The target is a response regulator from Nitrososphaerota.

Target sequence: MATANKIRVLIIDDNEDVTEAVSDYIESIGDSCTSVNDGKQGLEVIKKEGHNYDAIILDLAMPDFSGYQVLESLKNQGLIEPNNIIIFTASSILDKDVQELMLIGIKTILPKPLSLEHLDETINRFRH

Starting nanobody, numbered sequentially along the chain: EVQLVESGGGLVQAGGSLRLSCVASGITSGIYSMAWYRQPPGNERDWVATILDDRTYYADSVKGRFTVSRDNAKNTLYLQMNSLEPEDTATYYCWDQIRMIWGQGTLVTVSS

This is the structural model for those sequences.
């Protein structure tokens, strides 16, 4: 009889309070979360280890190397759809921006502030 | 457990209007991040409109003609479609971004 798998999450967000809150919650329910607070470092983790994660939560508005830049690099390497990327956004985005995200294969955009109930519902979609 | 059921599609003449509904059942936390997609005959599914909490976003091809709204008391997402054109002919699907599920679709046919 198969048991429920442990969900492995990568969160990329420059706000340490956000990554800490998400990580603490995910680990409290028996799952695993890796936090990265830098966009460029986050991109490197996805490129090298993306296959180790069931879901990748990506913030768009990061200083120095934005989530948009992460997504552009991943698109150019065909790495959007193989990685289950979930966008968290607190900033106002334009219709054009949402359209671009959808065209590159993003299907899930969740608004901040973080609702733990919504996070739980989203993550459980990857549980078998 | 969670289901999305679209309704309100049908045959309408160009220039006409339709209102689509998407009823969500089996949910406890409301419908906050939802989208409409459409699949024209013989084509891939295209994004139409998105509602994120209290903000709405539209594809260029429908902006100004379509309006997305919701009624959380009824767990229902709406798409008001005005000034319909034959190019709007498609099966329309609702998508729940939080629960990552699709509805079964409702067919809209716009005749010349």
């Amino acid at each position: 009889m198969a048991t429920a798998n442990k969900i492995r999450v990568l969160i990329i967000d420059d706000n340490e309070d956000v990554t800490e809150a998400v990580s603490d919650y995910i680990e409290s329910i028996g799952d695993s979360c890796t936090s990265v607070n830098d966009g460029k470092q986050g991109l490197e983790v996805i490129k090298k280890e993306g296959h180790n994660y069931d879901a990748i939560i990506l913030d768009l508005a990061m200083p120095d190397f934005s989530g948009y830049q992460v997504l552009e690099s991943l698109k150019n390497q065909g790495l959007i759809e193989p990685n289950n990327i979930i966008i968290f956004t607190a900033s106002s985005i334009l219709d054009k921006d949402v359209q671009e995200l959808m065209l590159i294969g993003i299907k899930t955009i969740l608004p901040k502030p973080l609702s733990l109930e919504h996070l739980d519902e989203t993550i459980n979609r990857f549980r078998h | 457990e969670v289901q999305l059921v679209e309704s309100g599609g049908g045959l309408v003449q160009a220039g006409g209007s339709l209102r689509l509904s998407c009823v969500a059942s089996g949910i406890t936390s409301g419908i906050y991040s939802m989208a409409w997609y459409r699949q024209p005959p013989g084509n891939e599914r295209d994004w139409v409109a998105t509602i994120l909490d209290d903000r709405t976003y539209y594809a260029d091809s429908v902006k100004g003609r379509f309006t997305v709204s919701r009624d959380n008391a009824k767990n229902t997402l709406y798409l008001q479609m005005n000034s319909l054109e034959p190019e709007d002919t498609a099966t329309y699907y609702c998508w729940d971004q939080i629960r990552m599920i699709w509805g079964q679709g409702t067919l809209v046919t716009v005749s010349s």

Every structure and every effect on binding described here was predicted by computation, not measured.

The first variant, L52Q, changed a CDR2 leucine that rested against the target's I109. It was predicted to bind far worse than the starting design. No reliable pose emerged, so there were no new contacts to inspect, but a polar amide was probably a poor partner for isoleucine.

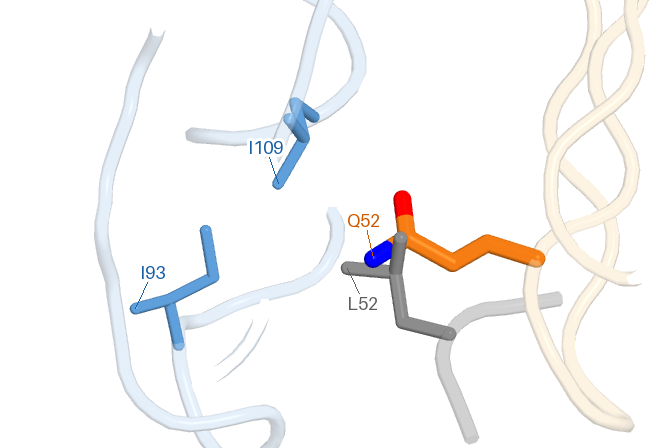
L52Q near the target's I93 and I109, with the old side chain gray, the new one orange and target residues blue. Only one of the repeated predictions is pictured each time, with dashes for its possible hydrogen bonds; the text goes by what most predictions agree on, which may be fewer bonds.

In CDR1, S29T replaced a serine that touched the target's E117 and hydrogen-bonded to E121. Predicted binding was essentially unchanged. Threonine kept the hydroxyl and that bond, and its backbone bonded to the target's H118, without evident benefit.

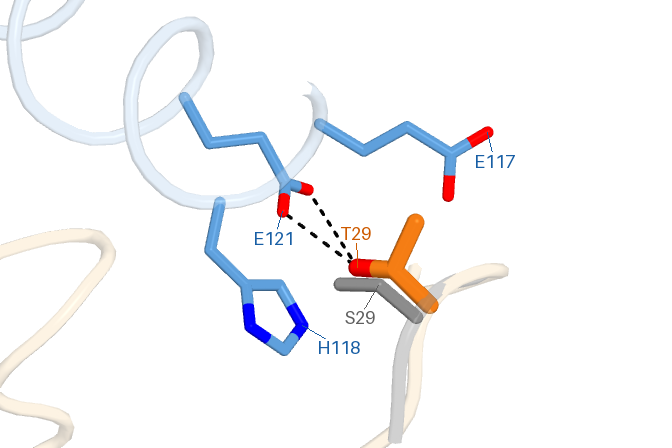
S29T with the target's E117, H118 and E121.

W95Y altered a CDR3 tryptophan that lay against the target's K107 and hydrogen-bonded to its backbone. This variant was predicted to bind about as well as the start. Tyrosine lost the bond but stayed against the lysine, while the binder's M100 gained contact with the target's I86 and T108. An aromatic face may have mattered more than the bond.

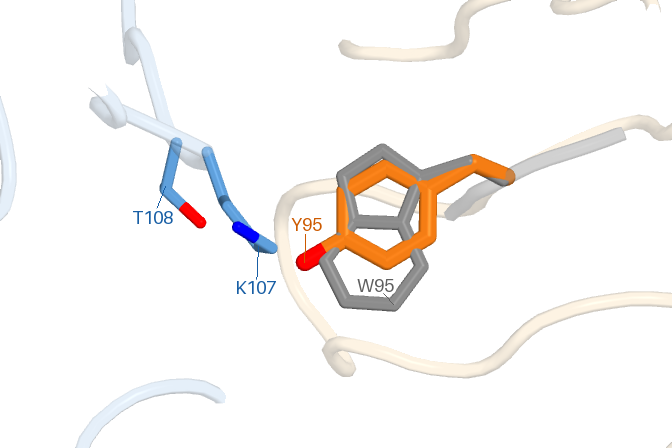
W95Y beside the target's K107 and T108.

S33Y enlarged a CDR1 serine that only grazed the target's I109, L110 and P111. The prediction showed no real change. The ring reached L110 and P111, but the binder's Y32, W47 and Y57 each gave up contact, perhaps cancelling the gain.

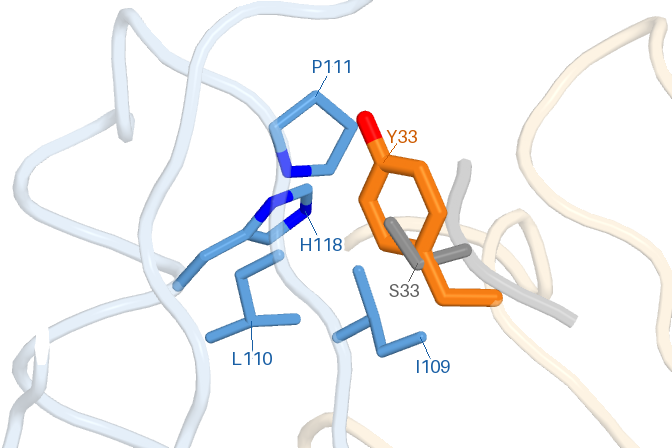
S33Y with the target's I109, L110, P111 and H118.

Next came Q97M in CDR3, where glutamine lay along the target's T108, bonding to it through the main chain and also to the backbone of I109. The variant was predicted to bind better and became the current lead. Methionine gave up the bond to I109, kept the one to T108 and reached the target's M102, while the binder's Y37 met K107. A long, flexible, nonpolar side chain plausibly suited this hydrophobic spot between helix and strand.

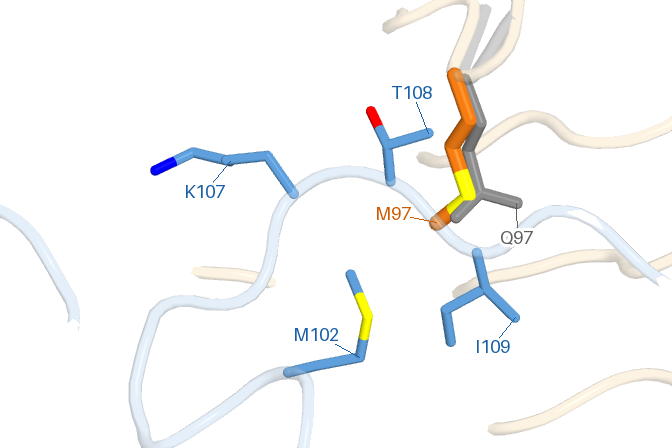
Q97M among the target's M102, K107, T108 and I109.

On that background, R99Y replaced a CDR3 arginine that formed a salt bridge with the target's E121 and a backbone hydrogen bond to R125. It too was predicted to bind better, and took over as the current lead. Tyrosine lay against E121, hydrogen-bonded to it and preserved the bond to R125, and the binder's Y32 gained contact with P111. The salt bridge seemed dispensable, possibly because a neutral ring covered the glutamate without bringing positive charge near R125.

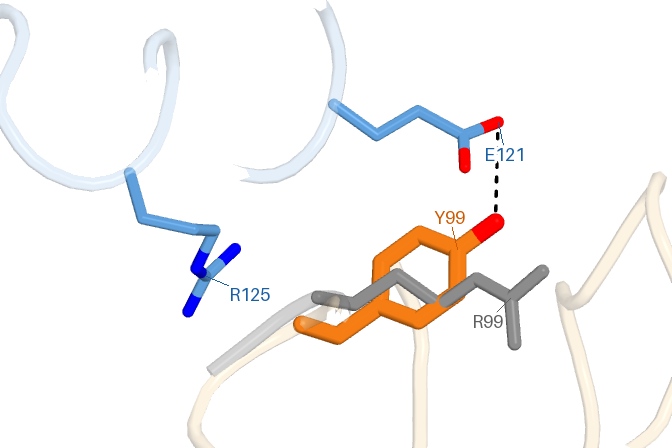
R99Y with the target's E121 and R125.

L52S shortened the CDR2 leucine that contacted the target's I109. The result was predicted to bind far worse than the current lead. Serine hardly reached I109 or P111, and hydrogen bonds from the binder's S33 and M97 to the target's strand disappeared. The leucine's nonpolar bulk probably helped seat the neighboring loops.

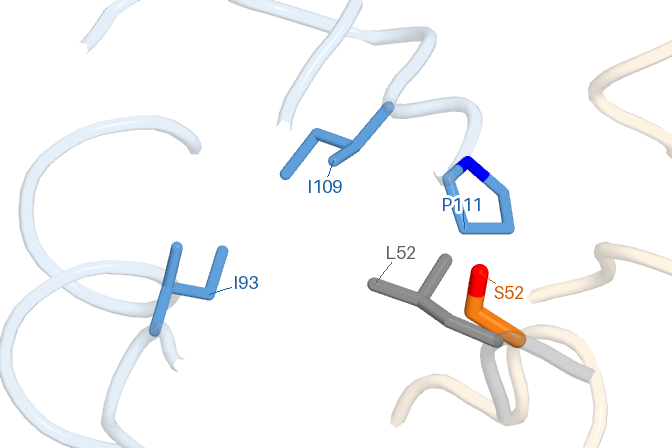
L52S near the target's I93, I109 and P111.

M97N exchanged the methionine that touched the target's M102, T108 and I109 for asparagine. It was predicted to bind much worse. Asparagine bonded to the I109 backbone, as glutamine had, but lost both the M102 contact and the bond to T108. It was probably too short and polar, and new hydrogen bonds elsewhere did not compensate.

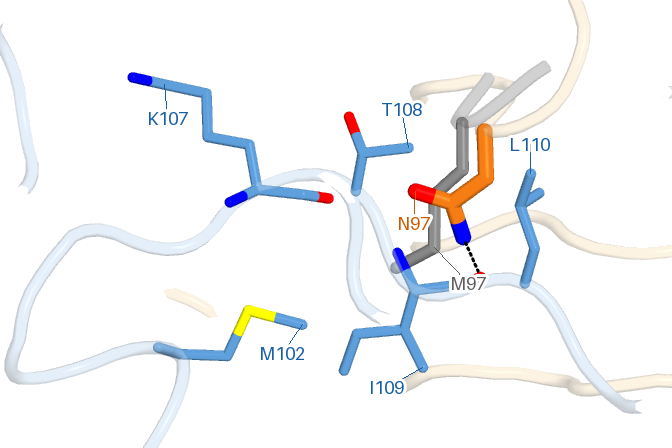
M97N among the target's M102 and K107 through L110.

Y57F removed the hydroxyl from a CDR2 tyrosine lying against the target's D95 and V98. Predicted to bind better, this variant became the current lead, now carrying Q97M, R99Y and Y57F. The ring kept the same partners, while the binder's R55 gained a salt bridge to D95 and a hydrogen bond to the I93 backbone. Losing the hydroxyl may have let the arginine settle closer.

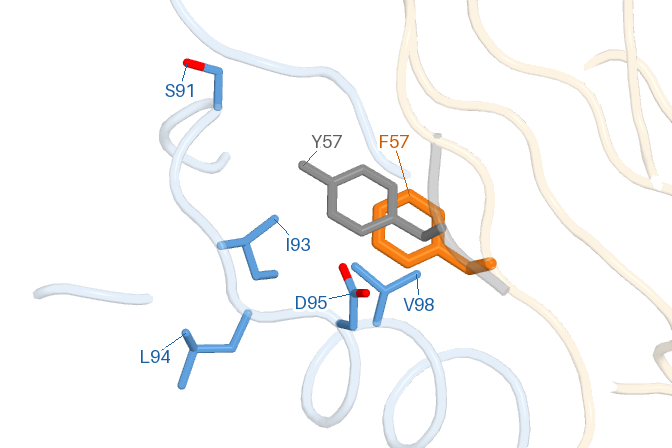
Y57F with the target's S91, I93, L94, D95 and V98.

Next door, Y58N changed a tyrosine whose backbone hydrogen-bonded to the target's Q99. Predicted binding stayed level with the current lead. Asparagine made the same main-chain bond, which suggested that the side chain contributed little.

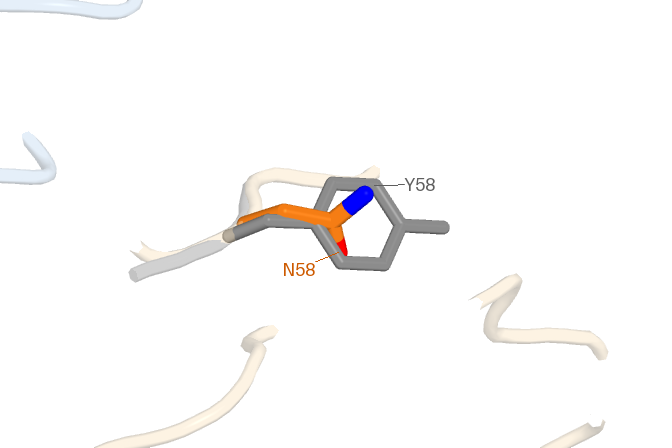
Y58N, with no target residue close enough to be drawn.

Y32K put lysine in place of a CDR1 tyrosine that touched the target's P111 and H118. This was predicted to bind worse. Lysine left P111 and only brushed H118, and the binder's T28 and S33 lost their hydrogen bonds to the target. A flexible, charged chain apparently could not replace a flat surface against proline and histidine rings.

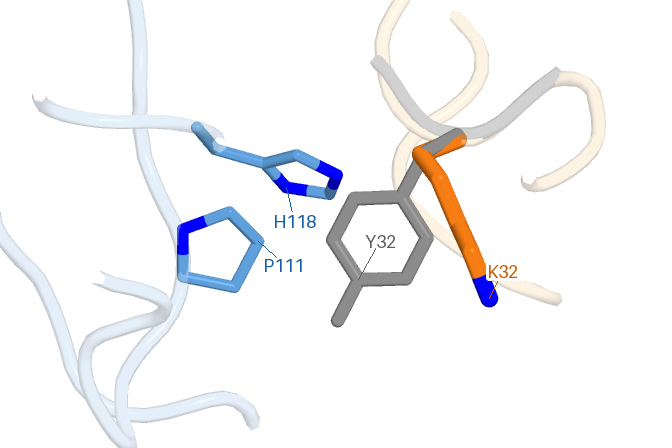
Y32K beside the target's P111 and H118.

L52P returned to the CDR2 leucine, which in the current lead contacted both V98 and I109 of the target. The proline variant was predicted to bind far worse. It made only glancing contact with I109 and P111, and the binder lost the R55 salt bridge and the T28 and S33 hydrogen bonds. Although nonpolar, proline lacked leucine's reach and may also have distorted the loop.

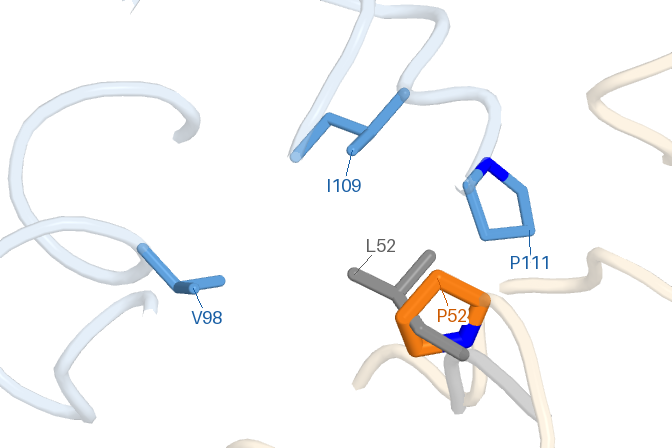
L52P near the target's V98, I109 and P111.

M97E introduced an acid where methionine lay against the target's M102, T108 and I109. It was predicted to bind much worse, and no dependable pose was found. Burying a charge among largely nonpolar neighbors would be costly, a likely though unconfirmed explanation.

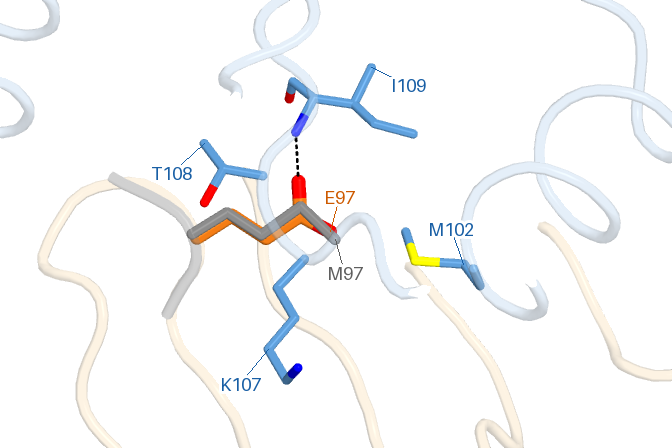
M97E with the target's M102, K107, T108 and I109.

In CDR3, I101L swapped an isoleucine that scarcely met the target's R125 for its isomer. The prediction hardly moved. Leucine made no lasting contact with the target, as might be expected at the edge of the interface.

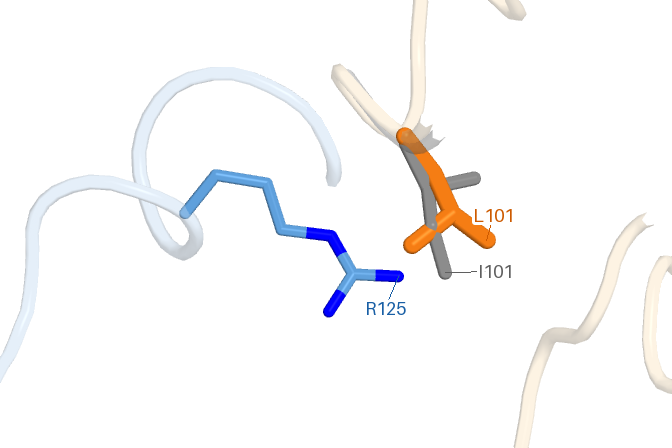
I101L near the target's R125.

S33R replaced the CDR1 serine, which in the current lead hydrogen-bonded to the backbone of the target's I109. The variant was predicted to bind worse. Arginine kept that bond and reached P111, but the binder's Y32 lost P111 and H118, and T28 lost E117. Since the bulky tyrosine had been tolerated earlier, size alone seemed an incomplete explanation, and charge may have contributed.

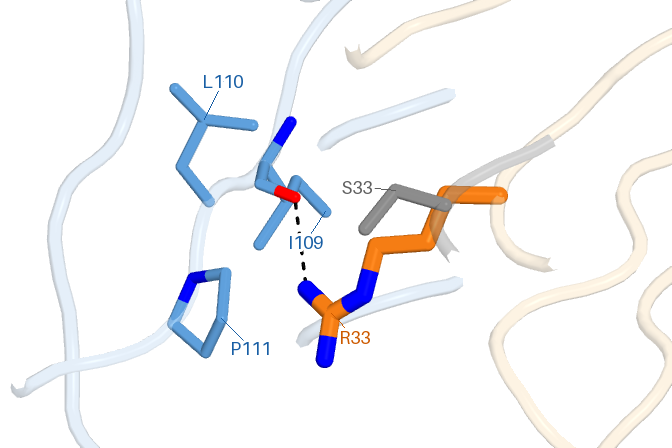
S33R beside the target's I109, L110 and P111.

S29V removed a CDR1 hydroxyl at a position that now hydrogen-bonded to the target's H118. It was predicted to bind about as well as the current lead. Valine leaned against E117 and H118, and this nonpolar contact may have offset the loss of its own bond and that of the binder's T28.

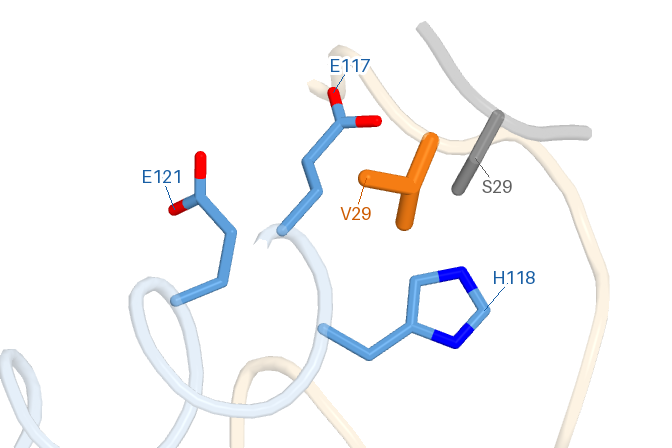
S29V with the target's E117, H118 and E121.

W95E placed glutamate where tryptophan covered the target's K107 and bonded to its backbone. Predicted binding was far worse. Despite the opposite charges, glutamate scarcely contacted the lysine, and the binder's Y37 lost it as well. Together with W95Y, this suggested that the site needed a ring against the lysine's aliphatic stem more than a counter-charge.

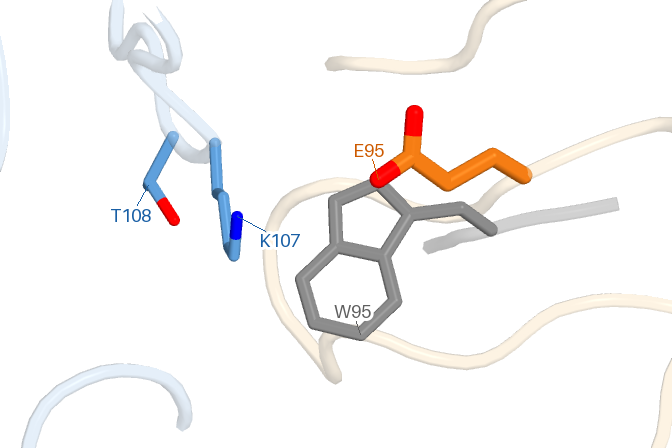
W95E beside the target's K107 and T108.

S29G stripped the side chain from the serine bonded to the target's H118. This made no appreciable difference to predicted binding. Glycine had no persistent target contact, so position 29 appeared to carry little of the interface.

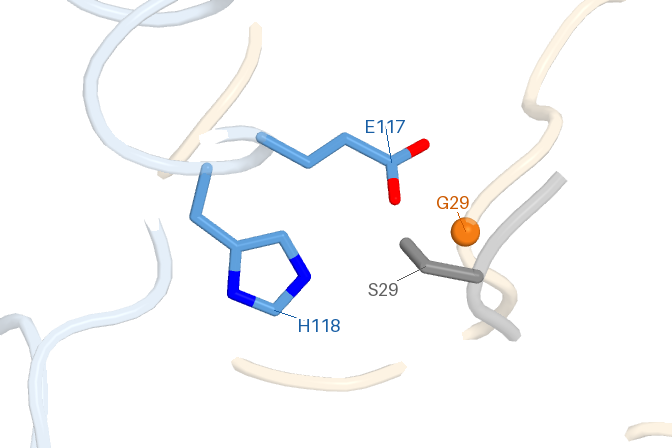
S29G near the target's E117 and H118.

I98V trimmed a CDR3 isoleucine that touched the target's H118 and hydrogen-bonded through its backbone to T122. The variant was predicted to bind much like the current lead. Valine retained these interactions, and the binder's Y32 added a bond to the P111 backbone. The missing methyl group seemed unimportant.

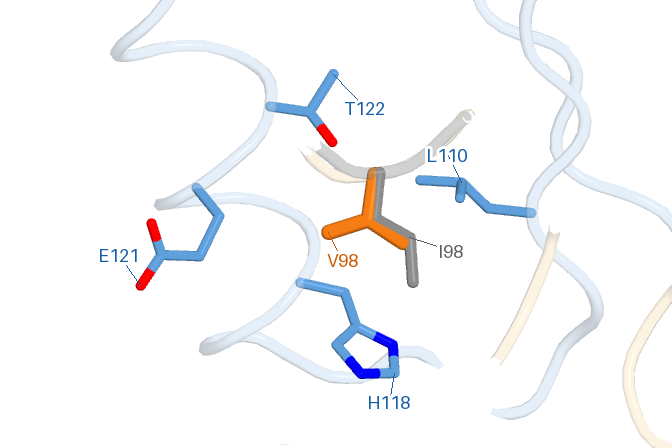
I98V with the target's L110, H118, E121 and T122.

The best design overall combined Q97M, R99Y and Y57F. It had a confidently modelled interface and was predicted to bind far better than the start.

Final sequence: EVQLVESGGGLVQAGGSLRLSCVASGITSGIYSMAWYRQPPGNERDWVATILDDRTFYADSVKGRFTVSRDNAKNTLYLQMNSLEPEDTATYYCWDMIYMIWGQGTLVTVSS

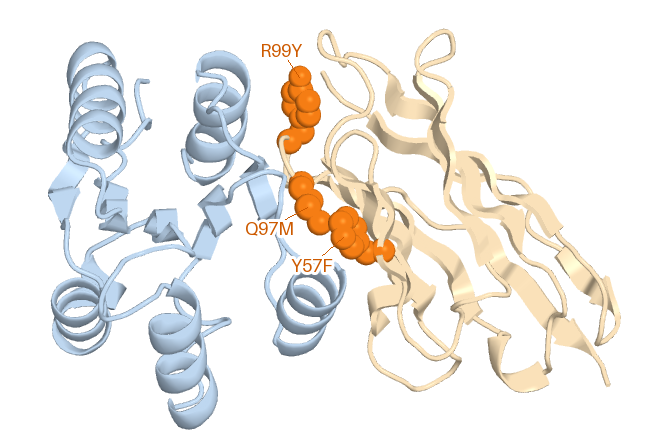
The final complex, with the target pale blue, the binder pale orange and the side chains that differ from the start as orange spheres.

Taken together, the predictions favored nonpolar coverage of the target's V98, M102 and I109, with hydrogen bonds along the backbone from K107 to I109. On the binder, that meant leucine at 52, methionine at 97 and an aromatic residue at 95 against the target's K107. Around this core they favored tyrosine at 32 against the target's P111 and H118, tyrosine over arginine at 99 against E121, and phenylalanine at 57, beside the salt bridge from the binder's R55 to the target's D95. The binder's W47 and M100 also covered the target's helices but were never varied. Binder positions 29, 58, 98 and 101 tolerated the substitutions tried. The predictions argued against short or polar residues at 52 and 97, and against the charges tested at 32, 33, 95 and 97, even where an opposite charge lay nearby.